Interviewer: What surface does this minibinder cover?

Designer: A helix and a neighbouring strand of a Roadblock/LAMTOR2 domain-containing protein from Geobacteraceae. The binder's first helix lies against that helix, and its first strand pairs with that strand. Every structure and binding effect here is a computed estimate, not a measurement.

Interviewer: The target sequence is MPFKRLLTSLVEAVPGASGAILADWEGEAVEQHTDGDAFEIKVAAAHWGILLTHFKGLHHKYETGPVQQSVITTDQQHVIVGAVGDDYALVMTMNRNALPLLALNKFRETAALLHKEIY

The starting binder, our first reference, is DEELLEALRRLAEFAVEFGVLSVRMSFENGSIAVAVYKPEDEEAESEYADEFDVSELEEFGGLILAIAFRNPDGGSTFIYYSLDDDRYIEIDN

Computed backbone of the complex, before any changes:
């Protein structure tokens, strides 16, 4: 039940944030909060999941261990993707003027609270 | 290495399609930093761009994908892939 509140608090705590979604790795959303179109954040989360799959191929060669989170910068936005346990991912989007490394602290806090609620 | 080359190609193609400029991936025991260098500017729009020395790649054409693997033991591996040339160099430190 607190998932919506946690996602809303995350987005509100980060200047320039546009949305957040908690989803499983098959792409099924558990909950989301967005200032924009709900369908668009789901599509974005799926695209960033594909990107992480490409990096997993590289990580096997260099033995870096399991991925914890990623900060992705594109020509349109910054995106943070991170694991919540083994089964879920938290995705957060923000505009290019936001500071994603500053946002990462709030992201990690929210991911830990979500983990506690799920497990 | 044919598997590595294919993985780099797929990653570079994805980066072009979705406008990826940089990535930082954190692992329990290490990290990966990625910077994308555009052909016209040869500058990356990345806070990670200073991690890379691209002077050796002035002869490479097209988009350059620069990747740093930071291992937990302190070692680092750098990969520079050119999409147009479809080849890479690897530098261990």
């Amino acid at each position: 039940m607190p998932f919506k509140r946690l996602l809303t608090s995350l987005v509100e705590a980060v200047p320039g944030a546009s949305g957040a979604i908690l989803a499983d790795w098959e792409g099924e959303a558990v909950e989301q909060h967005t200032d924009g179109d709900a369908f668009e954040i789901k599509v974005a989360a799926a695209h960033w999941g594909i990107l992480l799959t490409h990096f997993k191929g590289l990580h096997h060669k260099y033995e870096t261990g399991p991925v914890q989170q990623s900060v992705i910068t594109t020509d349109q936005q910054h995106v943070i993707v991170g694991a919540v346990g083994d089964d879920y991912a938290l995705v957060m989007t923000m505009n290019r003027n936001a500071l994603p490394l500053l946002a990462l602290n709030k992201f990690r806090e929210t991911a830990a609270l979500l983990h506690k609620e799920i497990y | 290495d044919e598997e590595l080359l294919e993985a780099l190609r797929r990653l570079a193609e994805f980066a072009v399609e979705f406008g990826v400029l940089s990535v930082r991936m954190s692992f329990e025991n290490g990290s990966i930093a990625v910077a994308v260098y555009k052909p016209e500017d040869e500058e990356a729009e990345s806070e990670y761009a200073d991690e890379f020395d691209v002077s050796e790649l002035e002869e490479f054409g097209g988009l350059i994908l620069a990747i740093a693997f930071r291992n937990p033991d302190g070692g680092s591996t750098f990969i520079y892939y050119s999409l147009d040339d479809d080849r890479y160099i690897e530098i261990d430190n």

What does the binder swap V23→I do?

Designer: V23, on the pairing strand, touches target F55 and I72. The swap is predicted to be neutral. Isoleucine also reaches target L51, but binder M25 loses target L52, so gains and losses may cancel.

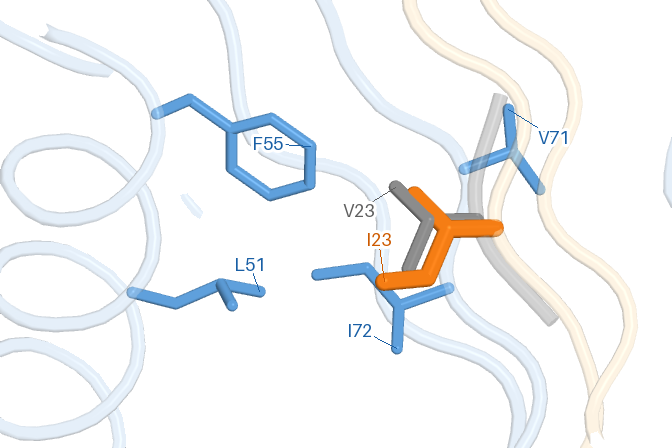
V23→I near target L51, F55 and I72, with the old side chain gray, the new one orange and target residues blue. Only one of the repeated predictions is pictured each time, with dashes for its possible hydrogen bonds; some don't hold up in repeat predictions, and the text doesn't count them.

Interviewer: And L21→F/I79→Y?

Designer: Binder L21 lies against target T73, T74 and D75, and binder I79 against target Y62. Predicted binding is weaker. F21 keeps its backbone hydrogen bond to T73 but stops packing there, and Y79 leaves Y62. Either ring may be too bulky.

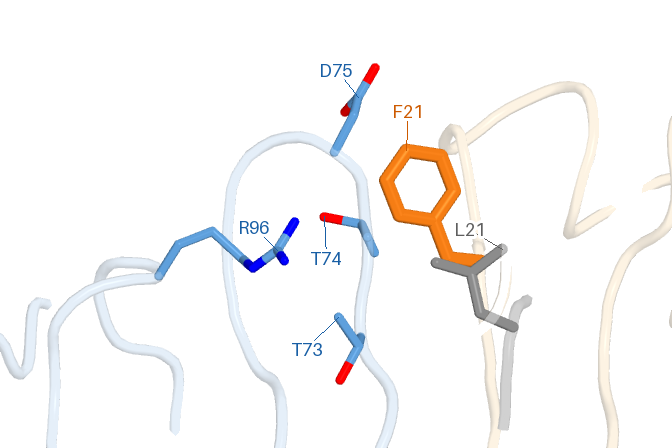
L21→F with target T73, T74, D75 and R96.

Interviewer: What about V20→Y/E90→L?

Designer: In the binder, loop residue V20 rests on target W48, and E90 hydrogen-bonds to target Y62. The pair is predicted to be deleterious. Y20 trades W48 for L51, I72 and T74, while leucine cannot make E90's bond. Either loss could matter.

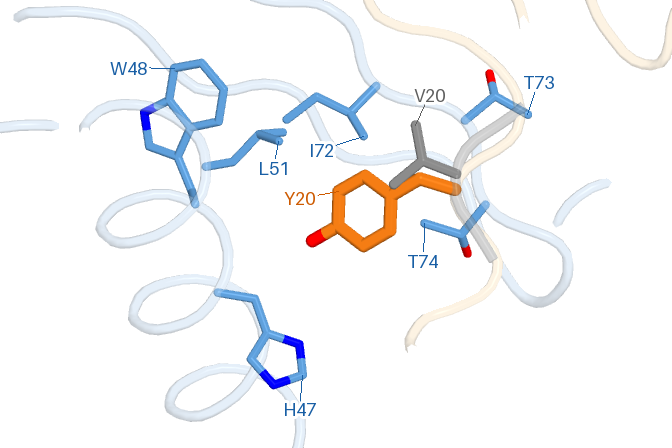
V20→Y with target W48, L51, I72 and T74.

Interviewer: How does D1→T/L11→W fare?

Designer: Binder D1 forms a salt bridge with target K61, and L11, in the helix, touches target F55. This mutant has weaker predicted binding. The bridge disappears, and although W11 adds target L51, binder F14 loses target I50 and H54, perhaps through crowding.

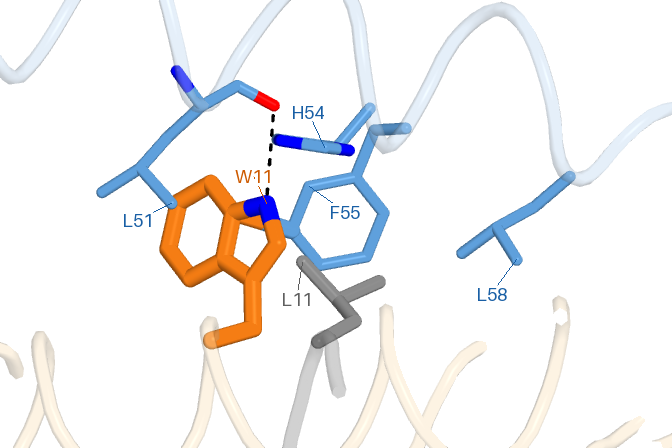
L11→W with target L51, H54, F55 and L58.

Interviewer: Take A7→M/V20→N.

Designer: Binder A7 meets target L58, and V20 sits on W48. Predicted binding is far weaker. M7 adds target G57 and N20 bonds to target D75, but the backbone bonds from binder G19 to D75 and L21 to T73 vanish. Disrupted strand pairing probably outweighs the gains.

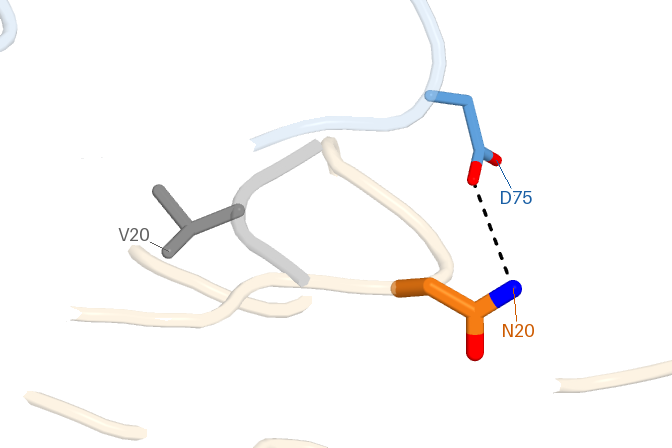
V20→N near target D75, with the old binder laid onto the new pose.

Interviewer: What happens with M25→W/E47→Q?

Designer: M25, on the pairing strand, contacts target L52, F55 and V67; binder E47 only grazes the target. The mutant is predicted to be deleterious. W25 keeps those partners and adds L51 and S70, while Q47 stays peripheral. The contacts don't explain the decline.

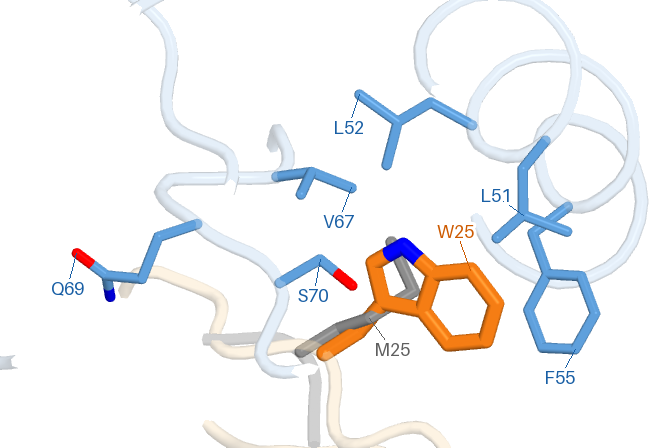
M25→W with target L51, L52, F55, V67 and S70.

Interviewer: And L4→M/F14→N/V23→T/M25→V?

Designer: Binder L4 touches target K61, F14 spans target H47, W48, I50, L51 and H54, and V23 and M25 flank target F55. Predicted binding is weaker. N14 keeps only I50 and H54, bonding to the latter. M4 loses K61, V25 trades L52 for S70, and T23 holds its partners. Lost hydrophobic coverage is a plausible cause.

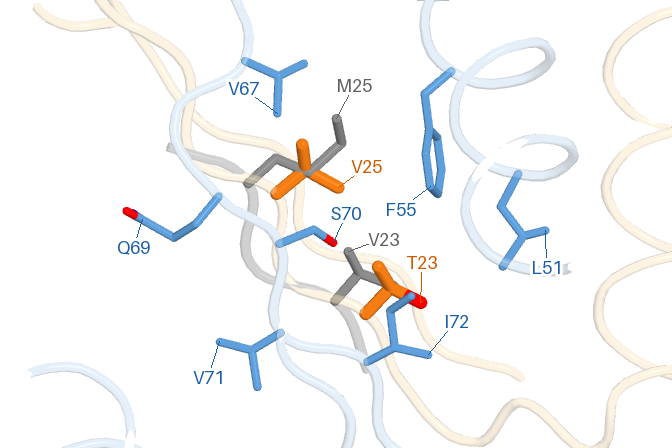
M25→V and V23→T with target F55, V67, S70 and I72.

Interviewer: What of L8→F/R10→Y/F18→L/F69→G?

Designer: Binder L8, R10 and F18 touch target L58, H54 and H47 respectively, and F69 covers target L58 and Y62. Together the swaps are predicted to be strongly deleterious. No reliable binding arrangement emerges, so there are no contacts to read. Glycine might leave a cavity and loosen the binder's sheet.

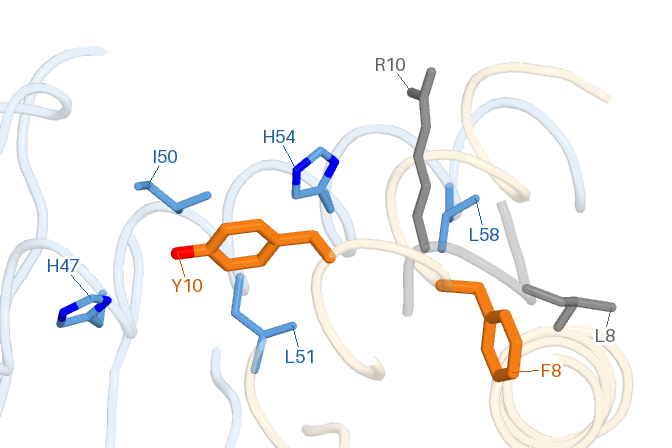
R10→Y and L8→F with target H54 and L58.

Interviewer: And F14→M/V20→Q/G30→L/F69→N?

Designer: Binder F14 and V20 share target W48, G30 skims target T64, and F69 covers L58 and Y62. Predicted binding is much weaker. Again the model cannot place the binder with confidence. Removing aromatic rings at both ends of the target helix may be responsible, though no swap is isolated.

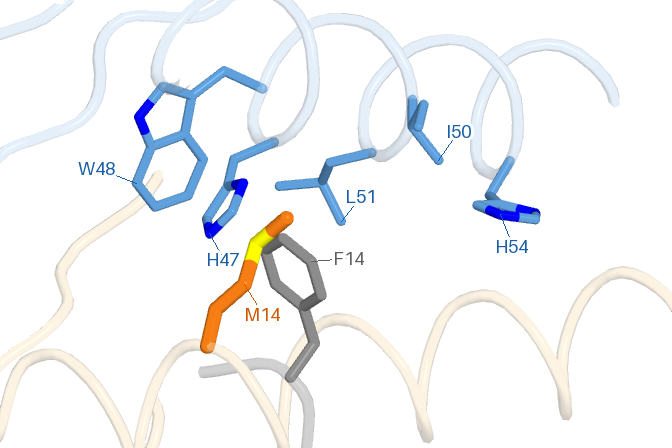
F14→M with target H47, W48, I50, L51 and H54.

Interviewer: What does F18→Y do alone?

Designer: F18 ends the binder's helix, against target H47. The swap is predicted to be beneficial, and this mutant becomes the reference. Y18 still leans on H47, while contacts elsewhere shuffle: binder F69 gains target H59, and A7 loses L58. A hydroxyl may suit the histidine's polar surroundings, but no new hydrogen bond appears.

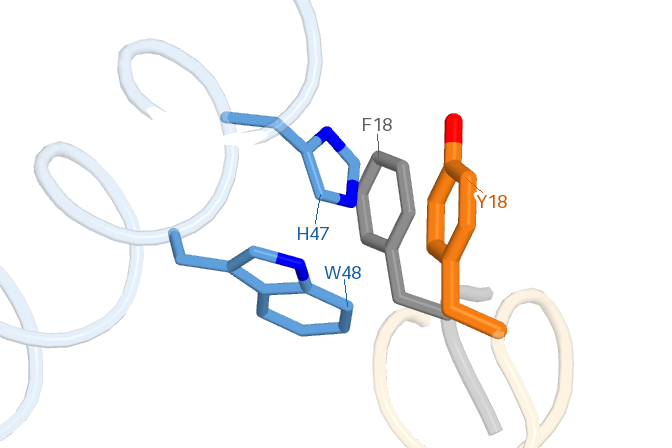
F18→Y with target H47 and W48.

Interviewer: How about G19→N?

Designer: G19, in the binder loop before the pairing strand, makes a backbone bond to target D75. Predicted binding is weaker than for the new reference. Asparagine keeps that bond and adds another to D75, yet binder M25, F27 and F69 shed contacts. The turn may need glycine's flexibility.

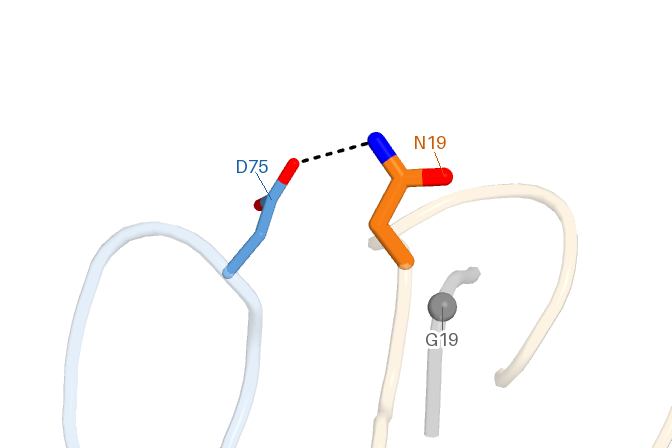
G19→N with target D75.

Interviewer: And I67→W?

Designer: I67, in the binder's third strand, touches target F55 in this reference. The change is predicted to be deleterious. Tryptophan meets target Y62 instead, and binder M25 loses target L52. The large ring probably fits poorly beside F55.

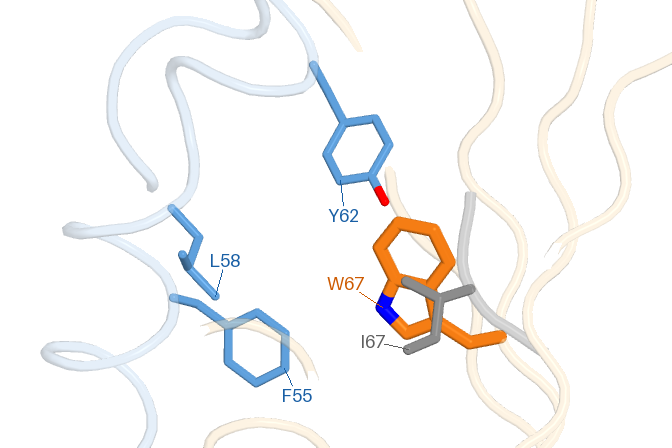
I67→W with target F55, L58 and Y62.

Interviewer: What about R24→E/M25→Q?

Designer: Binder R24 pairs through its backbone with target V71, and M25 now touches target L52 and V67. Predicted binding is stronger, making this the reference. The pose shifts. E24 keeps the backbone bond, while Q25 lies against target F55, V67 and S70 and hydrogen-bonds to H59 and S70. Its amide may satisfy polar groups that methionine, tryptophan and valine do not, although E24 could contribute too.

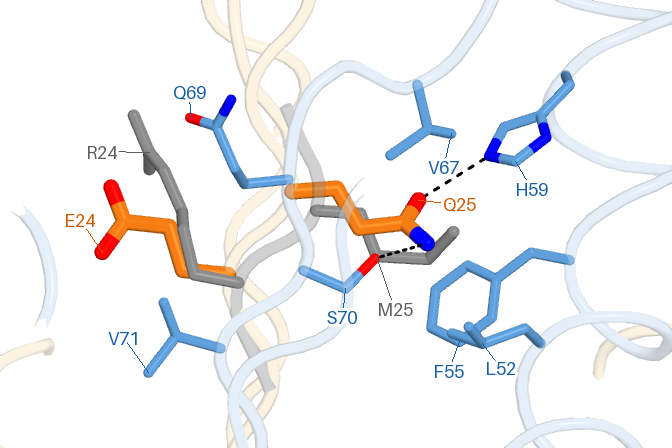
M25→Q and R24→E with target F55, H59, V67, S70 and V71.

Interviewer: Consider L4→M/L8→A/Y18→V/F27→Y.

Designer: Here binder L4 touches target L58, K61 and Y62, L8 brushes L58, Y18 now hydrogen-bonds to H47, and F27 covers target H59, T64, P66 and V67. The combination is predicted to be deleterious. M4 keeps only L58, A8 stays marginal, and V18 cannot bond to H47. Y27 bonds to H59 while Q25 stops doing so, suggesting competition.

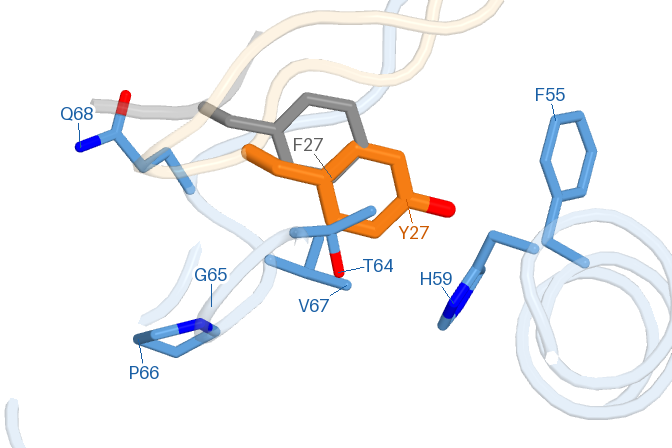
F27→Y with target H59, T64, P66 and V67.

Interviewer: And A7→T?

Designer: Binder A7 now only grazes target H54, G57 and L58. Predicted binding is essentially unchanged, so the reference stays. Threonine settles on L58 as binder L4 leaves it, apparently an even exchange.

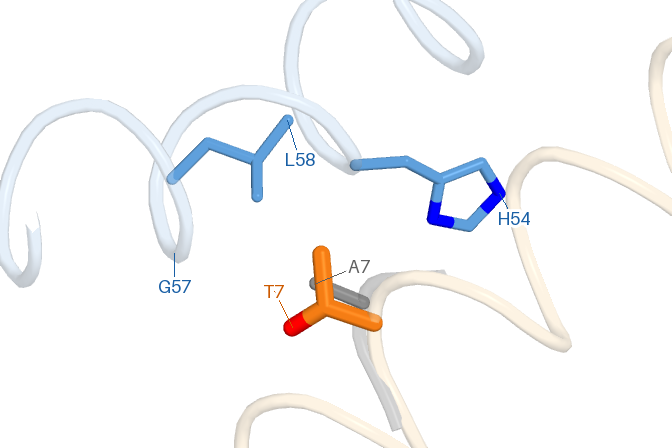
A7→T with target H54, G57 and L58.

Interviewer: What does R10→K do?

Designer: Binder R10 lies along target H54. This swap is predicted to be neutral and is not kept. Lysine, likewise long and positive, makes the same contact, which may be why. Binder Y18 loses its bond to H47 without evident cost.

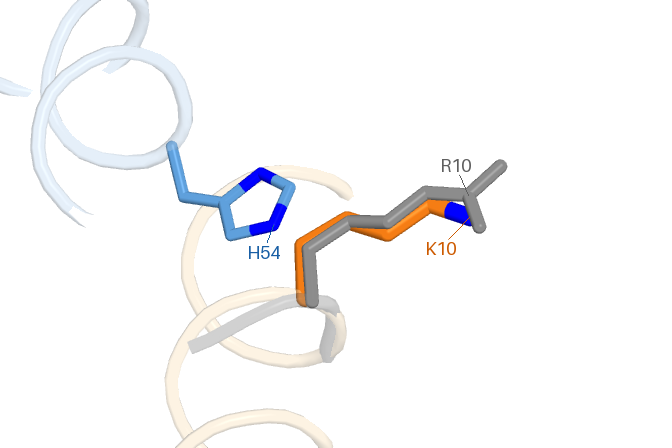
R10→K with target H54.

Interviewer: And Y18→N/F27→M/E43→I/N71→R?

Designer: Binder Y18 touches and bonds to target H47, F27 covers the target's H59, T64, P66 and V67, and binder E43 and N71 have no stable partners. The set is predicted to be beneficial and becomes the reference. N18 keeps the hydrogen bond without the packing, M27 retains T64 and V67, and I43 and R71 make no lasting contact. The contacts don't account for the gain, and no swap can be credited alone.

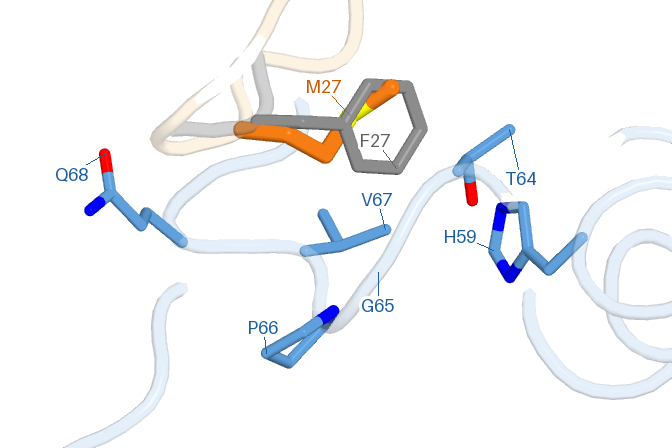
F27→M with target H59, T64, P66 and V67.

Interviewer: Which design comes out best overall?

Designer: That one, carrying F18→N/R24→E/M25→Q/F27→M/E43→I/N71→R relative to the start. Its predicted binding is far stronger than the starting binder's, and its interface is modelled with confidence.

Its sequence is DEELLEALRRLAEFAVENGVLSVEQSMENGSIAVAVYKPEDEIAESEYADEFDVSELEEFGGLILAIAFRRPDGGSTFIYYSLDDDRYIEIDN

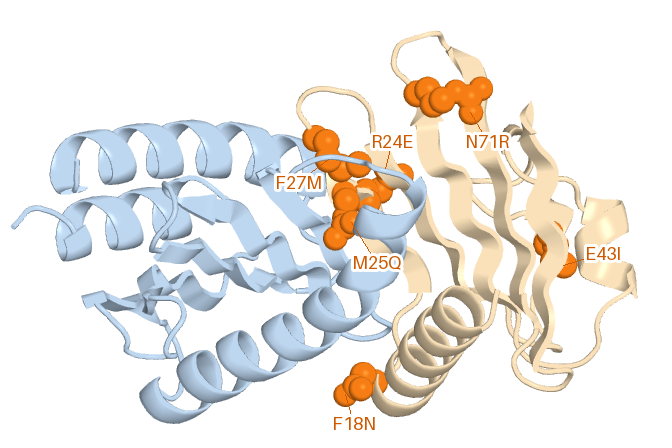
The whole final complex, with the target pale blue, the binder pale orange and side chains that differ from the start as orange spheres.

Interviewer: So what does this target want from a binder?

Designer: The predictions favor binder residues 19 to 26 running along target Q68 to D75, held by backbone hydrogen bonds, with glycine at 19. They also favor hydrophobic cover for the target helix: binder F14 across H47 to H54, V20 on W48, L11 and valine or isoleucine at 23 on F55, and F69 and I79 around Y62.

Polar partners complete the favored interface: binder Q25 for target H59 and S70, tyrosine or asparagine at 18 for H47, E90 for Y62, and D1 for K61. Binder position 10 accepts arginine or lysine, and position 7 alanine or threonine.

The predictions disfavor asparagine at binder position 19 and tryptophan at 67. Less certainly, since these swaps come in groups, they argue against large rings at 11, 21, 25 or 79 and against replacing F14, V20 or F69. Extra contacts do not reliably improve predicted binding, particularly when the strand pairing suffers.